Q: The target is the MPN domain of the UPF0758 protein CKR_0778 from Clostridium kluyveri.

Target sequence: RICSPQDAAVLVMEEMRGMKQEHLKVILLNTKNMVIGIKNVFIGTLNSSIVHPREIFFYAIKKNSASIILCHNHPSGDPSPSNEDVNVTFRLKKCGELLGIQLVDHLIIGNGIFISLKEKGIL

Starting minibinder sequence: SEDELLEELLDIVMSYALSGEGYDDPEEERETLMMIRRRLKRALRKNPGITKALRRKTERYIRKLKKRIEELEAQ

Structure prediction before any mutation:
């Protein structure tokens, strides 16, 4: 059960902090905020924000998800969000609204530290 | 515009869903398409302010989904 950004970060930090390229993972949640799946969506720069939106939401629908959390890493170790990170988040949030799948948060994973866009008031 | 982006994203998701790919068997395909159809119908009900274009596209996909579901049931 995910009750805080820290709960979600614990699930992905050790794997993602050491990744040499940007990866995007999606945590799938049911109506009780229980994790029902974690999927590695793609490897690559998020400024290609249209790349694989079908896999995010198609998979979320197949699992009958109520909500999702996005997690991506910065290989630099600095979790500070870029403008592209924010833009991608907003676009995916809008897609989720149409499909009834809430985008709850976006975590940016650095080297043992993370930033939650929701806690920062960005999302 | 945001509505044009939503139309494009809907096209991308629906093209994949109706491709027959990504399913282990016909029963999983049928169940998944039924869930998608239900979600789209709910979206139309909960979002009366969407553009006419997005509404029409969504209604068209709801009909395509129903047709594909019926085909799968007939197999």
């Amino acid at each position: 059960r995910i009750c805080s950004p820290q709960d979600a970060a614990v699930l992905v930090m050790e794997e993602m902090r050491g990744m040499k390229q940007e990866h995007l993972k999606v945590i799938l949640l049911n109506t009780k905020n229980m994790v029902i799946g974690i999927k590695n969506v793609f490897i690559g720069t998020l400024n290609s924000s249209i790349v694989h939106p079908r896999e995010i939401f198609f998979y979320a629908i197949k699992k009958n998800s109520a909500s999702i959390i996005l997690c991506h890493n910065h290989p630099s170790g600095d979790p500070s969000p870029s403008n592209e990170d924010v833009n991608v988040t907003f676009r995916l949030k809008k897609c989720g609204e149409l499909l009834g799948i809430q985008l709850v948060d976006h975590l940016i994973i650095g080297n043992g530290i993370f930033i939650s866009l929701k806690e920062k008031g960005i999302l | 515009s945001e509505d044009e982006l939503l139309e494009e994203l809907l096209d991308i998701v629906m093209s994949y869903a109706l491709s027959g790919e990504g399913y282990d068997d016909p029963e999983e395909e049928r169940e998944t398409l039924m869930m998608i159809r239900r979600r789209l119908k709910r979206a139309l009900r909960k979002n009366p302010g969407i553009t006419k274009a997005l509404r029409r596209k969504t209604e068209r996909y709801i009909r395509k989904l129903k047709k594909r579901i019926e085909e799968l049931e007939a197999q």

A: Every structure and binding effect discussed here is a computed prediction, not a measurement.

Q: The first step is A17L, in the binder's first helix, where the alanine rests against the target's F58. Where does this variant land relative to the starting design?

A: On par in the predictions, so the start remains the incumbent. Leucine touches the same F58, while the binder's R39 loses a hydrogen bond to the backbone of target L99. The extra bulk seems to offer no net benefit.

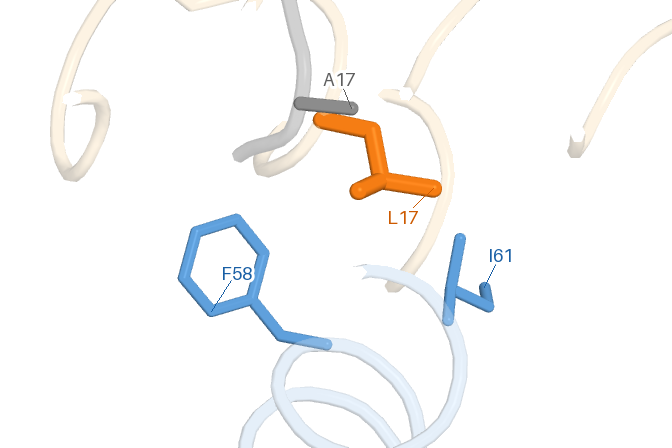
A17L beside target F58 and I61, with the old side chain gray, the new one orange and target residues blue. Throughout, dashed lines are the polar contacts of just the one model drawn; the text counts only contacts that most of the models share.

Q: R38, in the binder's second helix, has no steady contact with the target. What does R38Y do to affinity?

A: Nothing meaningful is predicted, and R38 stays. Tyrosine finds no lasting partner either, which probably explains the indifference.

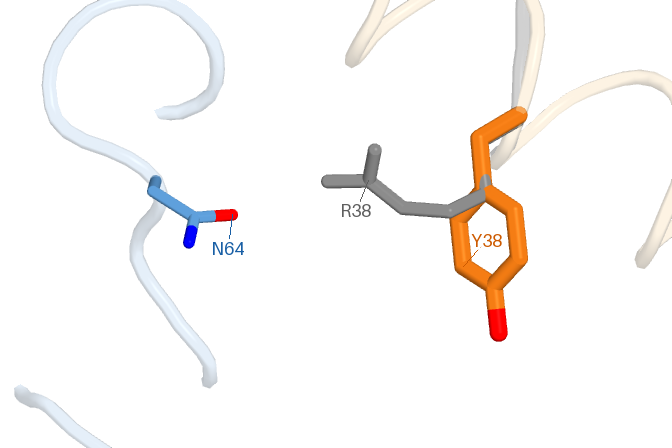
R38Y, shown with target N64.

Q: I12, in the binder's first helix, lies against target R54. Could I12D boost binding?

A: Yes, the predicted gain is large, and this variant becomes the incumbent. Aspartate still lies against R54, but adds a salt bridge to it and a hydrogen bond to its backbone. A negative carboxylate likely suits the positive arginine much better than a hydrocarbon does.

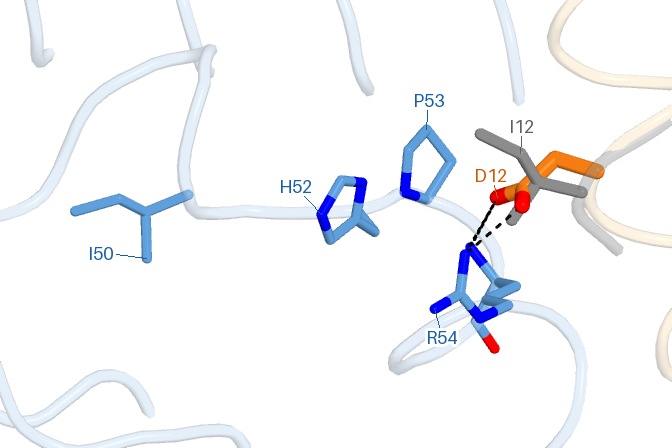
I12D with target I50, H52, P53 and R54.

Q: The binder's R39, in the second helix, touches target I61 and I101 and hydrogen bonds to N64 and the backbones of S65, L99 and G100. In which direction does R39M shift affinity?

A: Downward, by prediction, so R39 is kept. Methionine touches I61, L99 and I101 but makes none of those hydrogen bonds, and binder D12 loses its bond to the target's R54 backbone. Nonpolar contact apparently cannot replace arginine's hold on the target's loops.

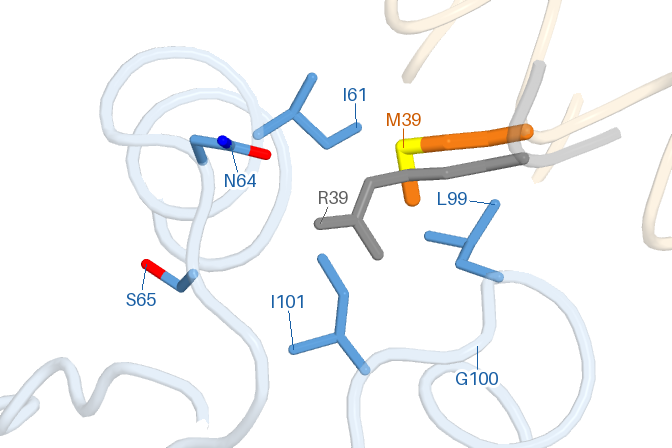
R39M among target I61, N64, S65, L99, G100 and I101.

Q: The binder's D12 holds target R54 through a salt bridge and a backbone hydrogen bond. What happens to affinity with D12L?

A: Predicted affinity falls, and D12 stays. Leucine only grazes R54. It resembles aspartate in shape but carries no charge, which points to the lost polar pairing as the cause.

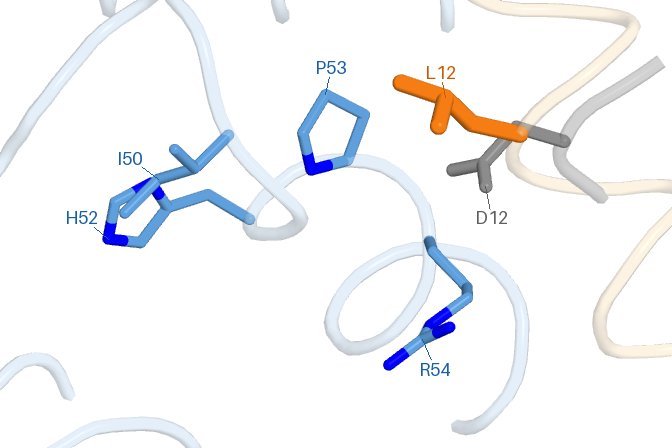
D12L with target I50, H52, P53 and R54.

Q: Y23, in the loop after the binder's first helix, leans on target F58. Where does Y23V land relative to the incumbent?

A: About level in the predictions, so it is not adopted. Valine touches F58 and K62, and the binder's T32 and I36 now meet F58 too. These contacts may make up for the missing ring.

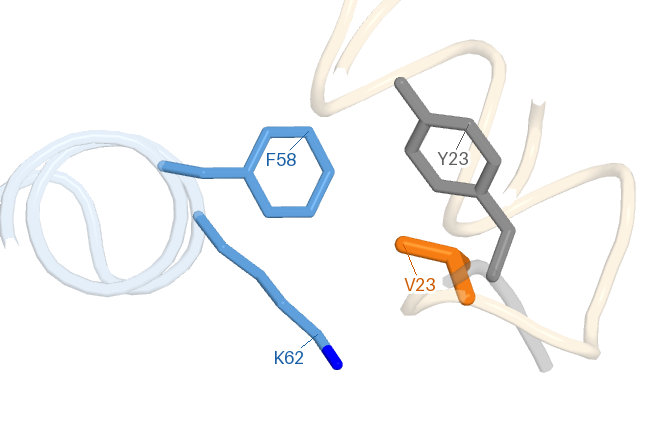
Y23V beside target F58 and K62.

Q: T32, in the binder's second helix, sits against target K62. What does T32G do to affinity?

A: It sharply lowers predicted affinity, and T32 is retained. Glycine has no steady contact, and the binder shifts on the target. Its L6 and L9 gain contacts, but Y16 leaves target R54, A17 leaves F58, and D12 loses its backbone hydrogen bond. Removing the side chain may take away a support, and glycine also tends to destabilize helices.

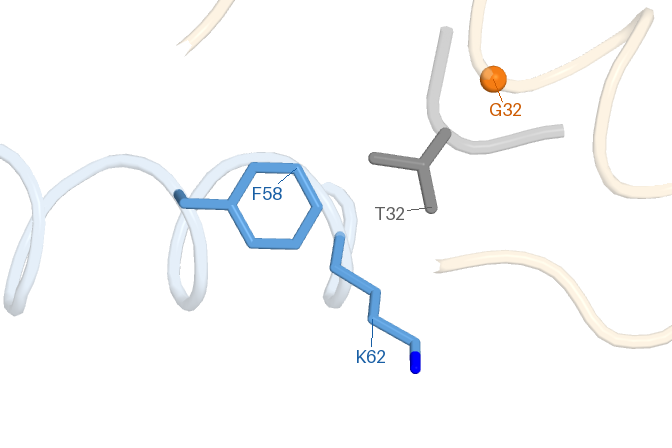
T32G with target F58 and K62.

Q: E2, at the start of the binder's first helix, lies against target K94 and forms a salt bridge with it. Could E2L boost binding?

A: No, binding is expected to stay level, and the incumbent stands. Leucine still touches K94, though the salt bridge goes, as does binder D12's hydrogen bond to the target's R54 backbone. In this design, neither seems essential.

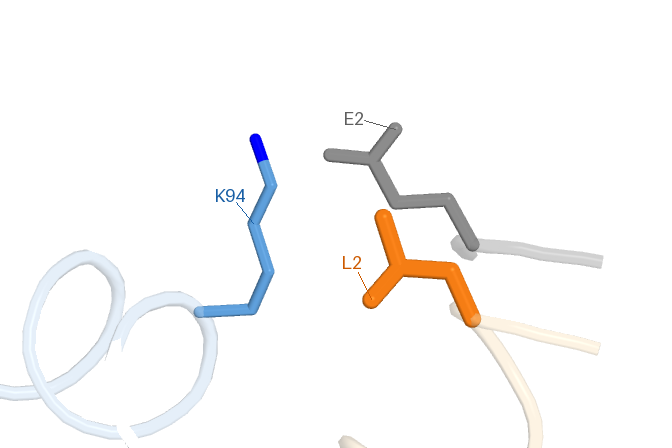
E2L beside target K94.

Q: R39Q replaces the binder arginine that hydrogen bonds to target N64 and the backbones of S65, L99 and G100. Which way does affinity move?

A: Downward in the predictions, so R39 stays. Glutamine merely brushes L99 and G100. It can donate hydrogen bonds, but it is shorter and uncharged. Taken with methionine, this suggests that the site needs both arginine's reach and its guanidinium group.

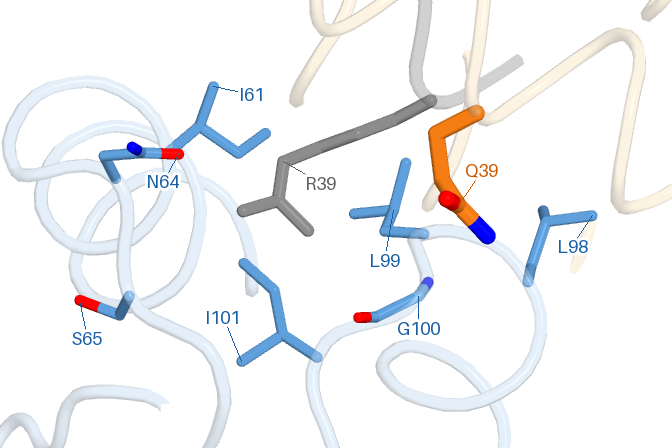
R39Q among target I61, N64, S65, L98, L99, G100 and I101.

Q: What happens to affinity when D12Y replaces the binder aspartate paired with target R54?

A: Computed affinity falls, and D12 is kept. Tyrosine rests on R54 without the salt bridge or hydrogen bond, and the binder's Y16 loses touch with that arginine. Isoleucine, leucine and tyrosine all trail aspartate, so charge probably matters more here than bulk.

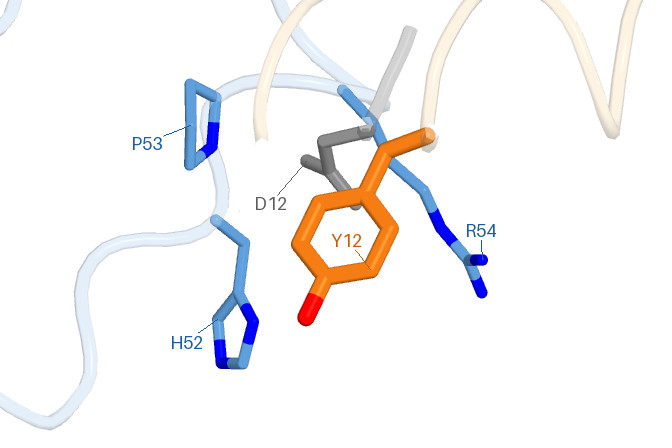
D12Y with target H52, P53 and R54.

Q: I36, in the binder's second helix, contacts target I61. Where does I36Y land relative to the incumbent?

A: Above it in the predictions, making I12D+I36Y the incumbent. Tyrosine spans target F58, I61 and L99, and binder L9 gains contact with K94. Broader coverage of this hydrophobic patch likely outweighs what the binder gives up: D12's backbone hydrogen bond, A17's contact with target F58 and A43's fit against L98.

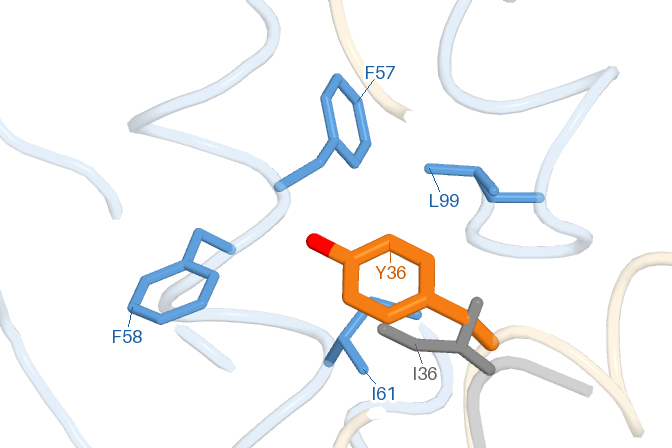
I36Y among target F57, F58, I61 and L99.

Q: Farther along that helix, the binder's A43 now only skims target L98. What does A43Q do to affinity?

A: It raises predicted affinity, and the incumbent becomes I12D+I36Y+A43Q. Glutamine hydrogen bonds to the backbone of target E97 and settles against L99 and G100. Its length and amide tip seem to engage a stretch of backbone that alanine cannot reach.

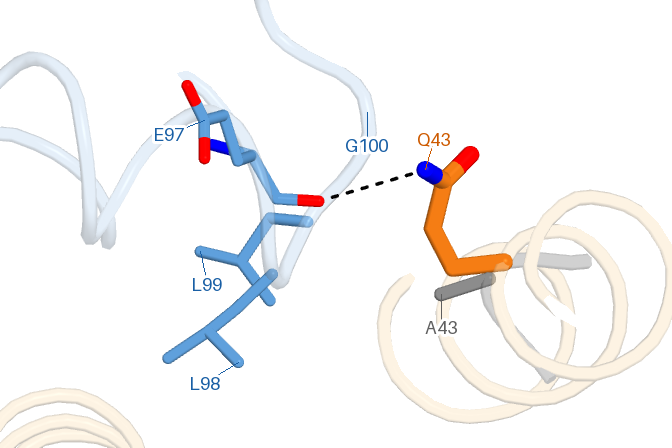
A43Q with target E97, L98, L99 and G100.

Q: The binder's E2 has its salt bridge to target K94, but also sits near the similarly charged E97. Could E2F boost binding?

A: No, predicted binding is far weaker, and E2 stays. Phenylalanine contacts target R91, K94 and C95, and the binder changes position. Its E8 gains a salt bridge to target R54, while its L5 moves from F90 to P53 and its L6 and L9 leave K94. The ring may favor a poorer placement of the first helix once the K94 salt bridge is gone.

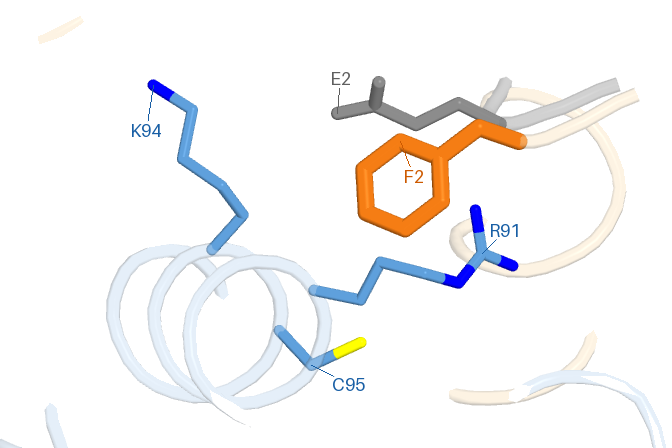
E2F with target R91, K94 and C95, the old binder laid onto the new pose.

Q: E2L comes up again, this time in a binder carrying Y36 and Q43, with E2 still paired to target K94. In which direction does affinity shift?

A: Steeply downward, by prediction, so the incumbent holds. Leucine touches K94 without a salt bridge, and the binder shifts. Its L5 trades target F90 for P53 and C95, its L9 leaves K94, and its V13 leaves R54. Since the same substitution is neutral in the earlier design, the salt bridge may matter more with Y36 and Q43 present, though the contacts do not show why.

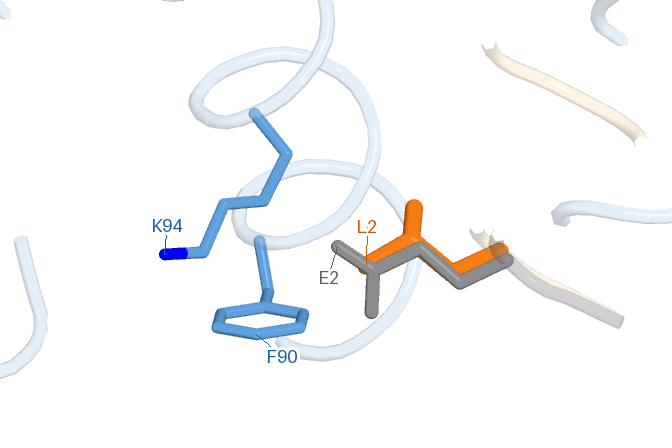
E2L with target F90 and K94, the old binder laid onto the new pose.

Q: L10, in the binder's first helix, makes only glancing contact with target L98. What happens to affinity with L10K?

A: Modelled affinity falls, and L10 remains. Lysine makes fuller contact with L98, yet binder E2 no longer nestles against target K94 and binder L5 leaves F90. A charge beside the nonpolar L98 may disturb how this helix sits.

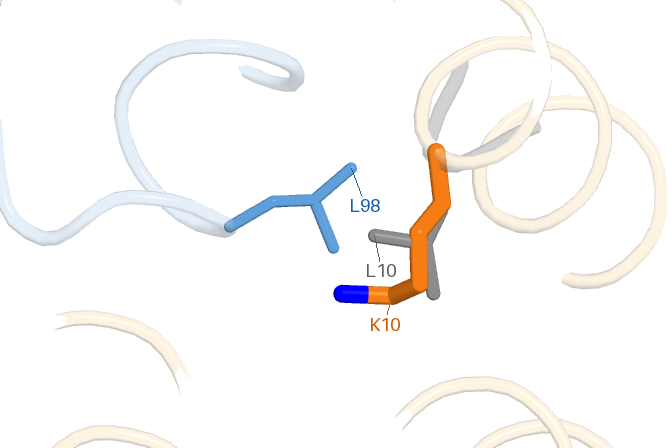
L10K beside target L98.

Q: Y16, also in the binder's first helix, lies across target R54, E55 and F58. Where does Y16D land relative to the incumbent?

A: Far below it in the predictions, so Y16 is kept. Aspartate touches only R54, with no salt bridge. Binder D12 regains its backbone hydrogen bond, but E2 and L5 lose their packing against target K94 and F90. The ring's broad coverage is probably the main loss, and an acid may also be unwelcome near E55.

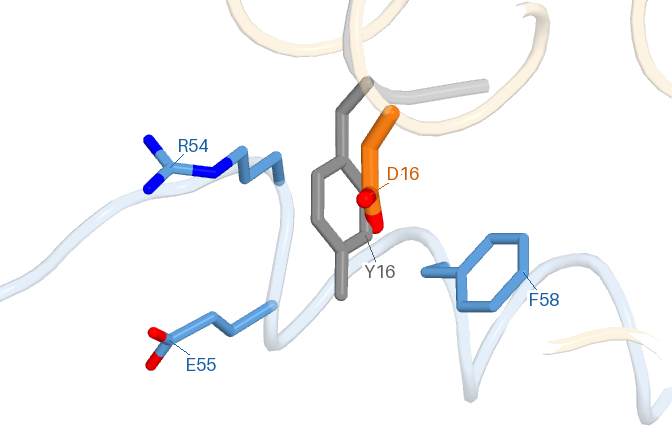
Y16D with target R54, E55 and F58.

Q: Back in the binder's loop, Y23 rests on target F58. What does Y23F do to affinity?

A: Predicted affinity holds steady, and Y23 stays. Phenylalanine keeps the F58 contact, and binder E8 gains a salt bridge to target R91 with no evident benefit. With valine also tolerated, neither the hydroxyl nor the ring appears necessary.

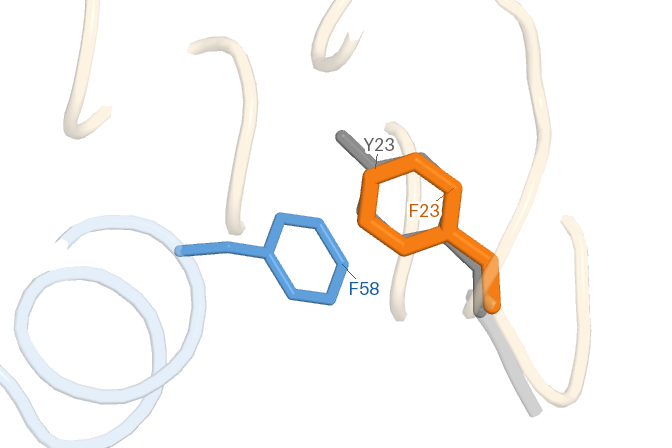
Y23F beside target F58.

Q: The binder's T32 still sits against target K62. Could T32Y boost binding?

A: No, a large drop is predicted, and T32 stays. Tyrosine keeps the K62 contact and binder Q43 gains one with target L98, but the binder's L5, V13 and Y16 lose target F90, R54 and E55, respectively. Given that glycine also fares badly, a modest side chain here may help seat the first helix.

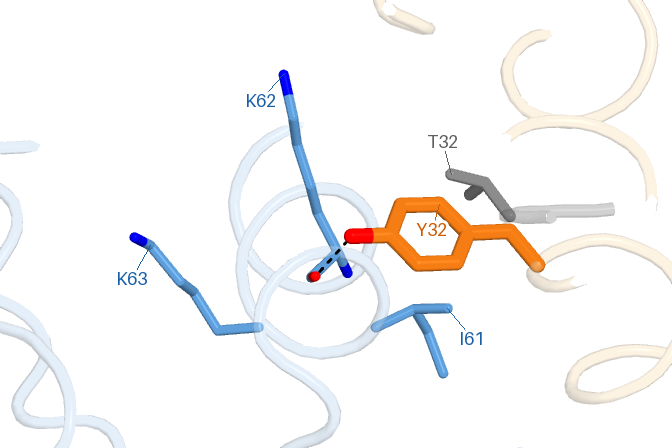
T32Y with target I61, K62 and K63.

Q: Which design is best overall?

A: The one carrying I12D+I36Y+A43Q. It is predicted to bind far better than the start, and its interface is modelled with confidence.

Its sequence: SEDELLEELLDDVMSYALSGEGYDDPEEERETLMMYRRRLKRQLRKNPGITKALRRKTERYIRKLKKRIEELEAQ

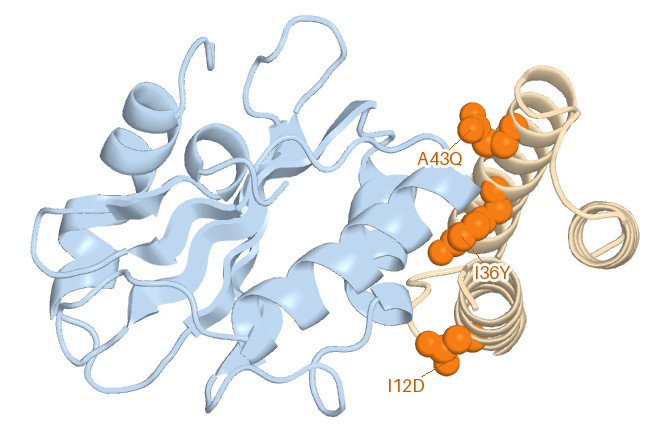
The whole final complex, with the target pale blue, the binder pale orange and the side chains from I12D+I36Y+A43Q as orange spheres.

Q: What does this target want from a binder?

A: The predictions favor hydrophobic coverage combined with well-placed polar partners. On the binder's first helix, that means aspartate at 12 to pair with target R54, tyrosine at 16 to span R54, E55 and F58, and glutamate at 2 to pair with K94, at least in the best design. The binder's L5, L6 and L9 also line the interface, though no substitution tests them.

On the second helix, they favor a compact threonine at 32 against target K62 and a large aromatic, tyrosine, at 36 over F58, I61 and L99. Arginine at 39 supplies hydrogen bonds to the target's loops around N64 and G100, and glutamine at 43 reaches the E97 backbone. Binder positions 17, 23 and 38 tolerate the substitutions tried, without gain.

The predictions argue against uncharged side chains at 12, methionine or glutamine at 39, lysine at 10, aspartate at 16, and either glycine or a bulky ring at 32. Once Y36 and Q43 are in place, they also disfavor hydrophobic residues at 2, so a substitution tolerated in one design cannot be assumed harmless in the next.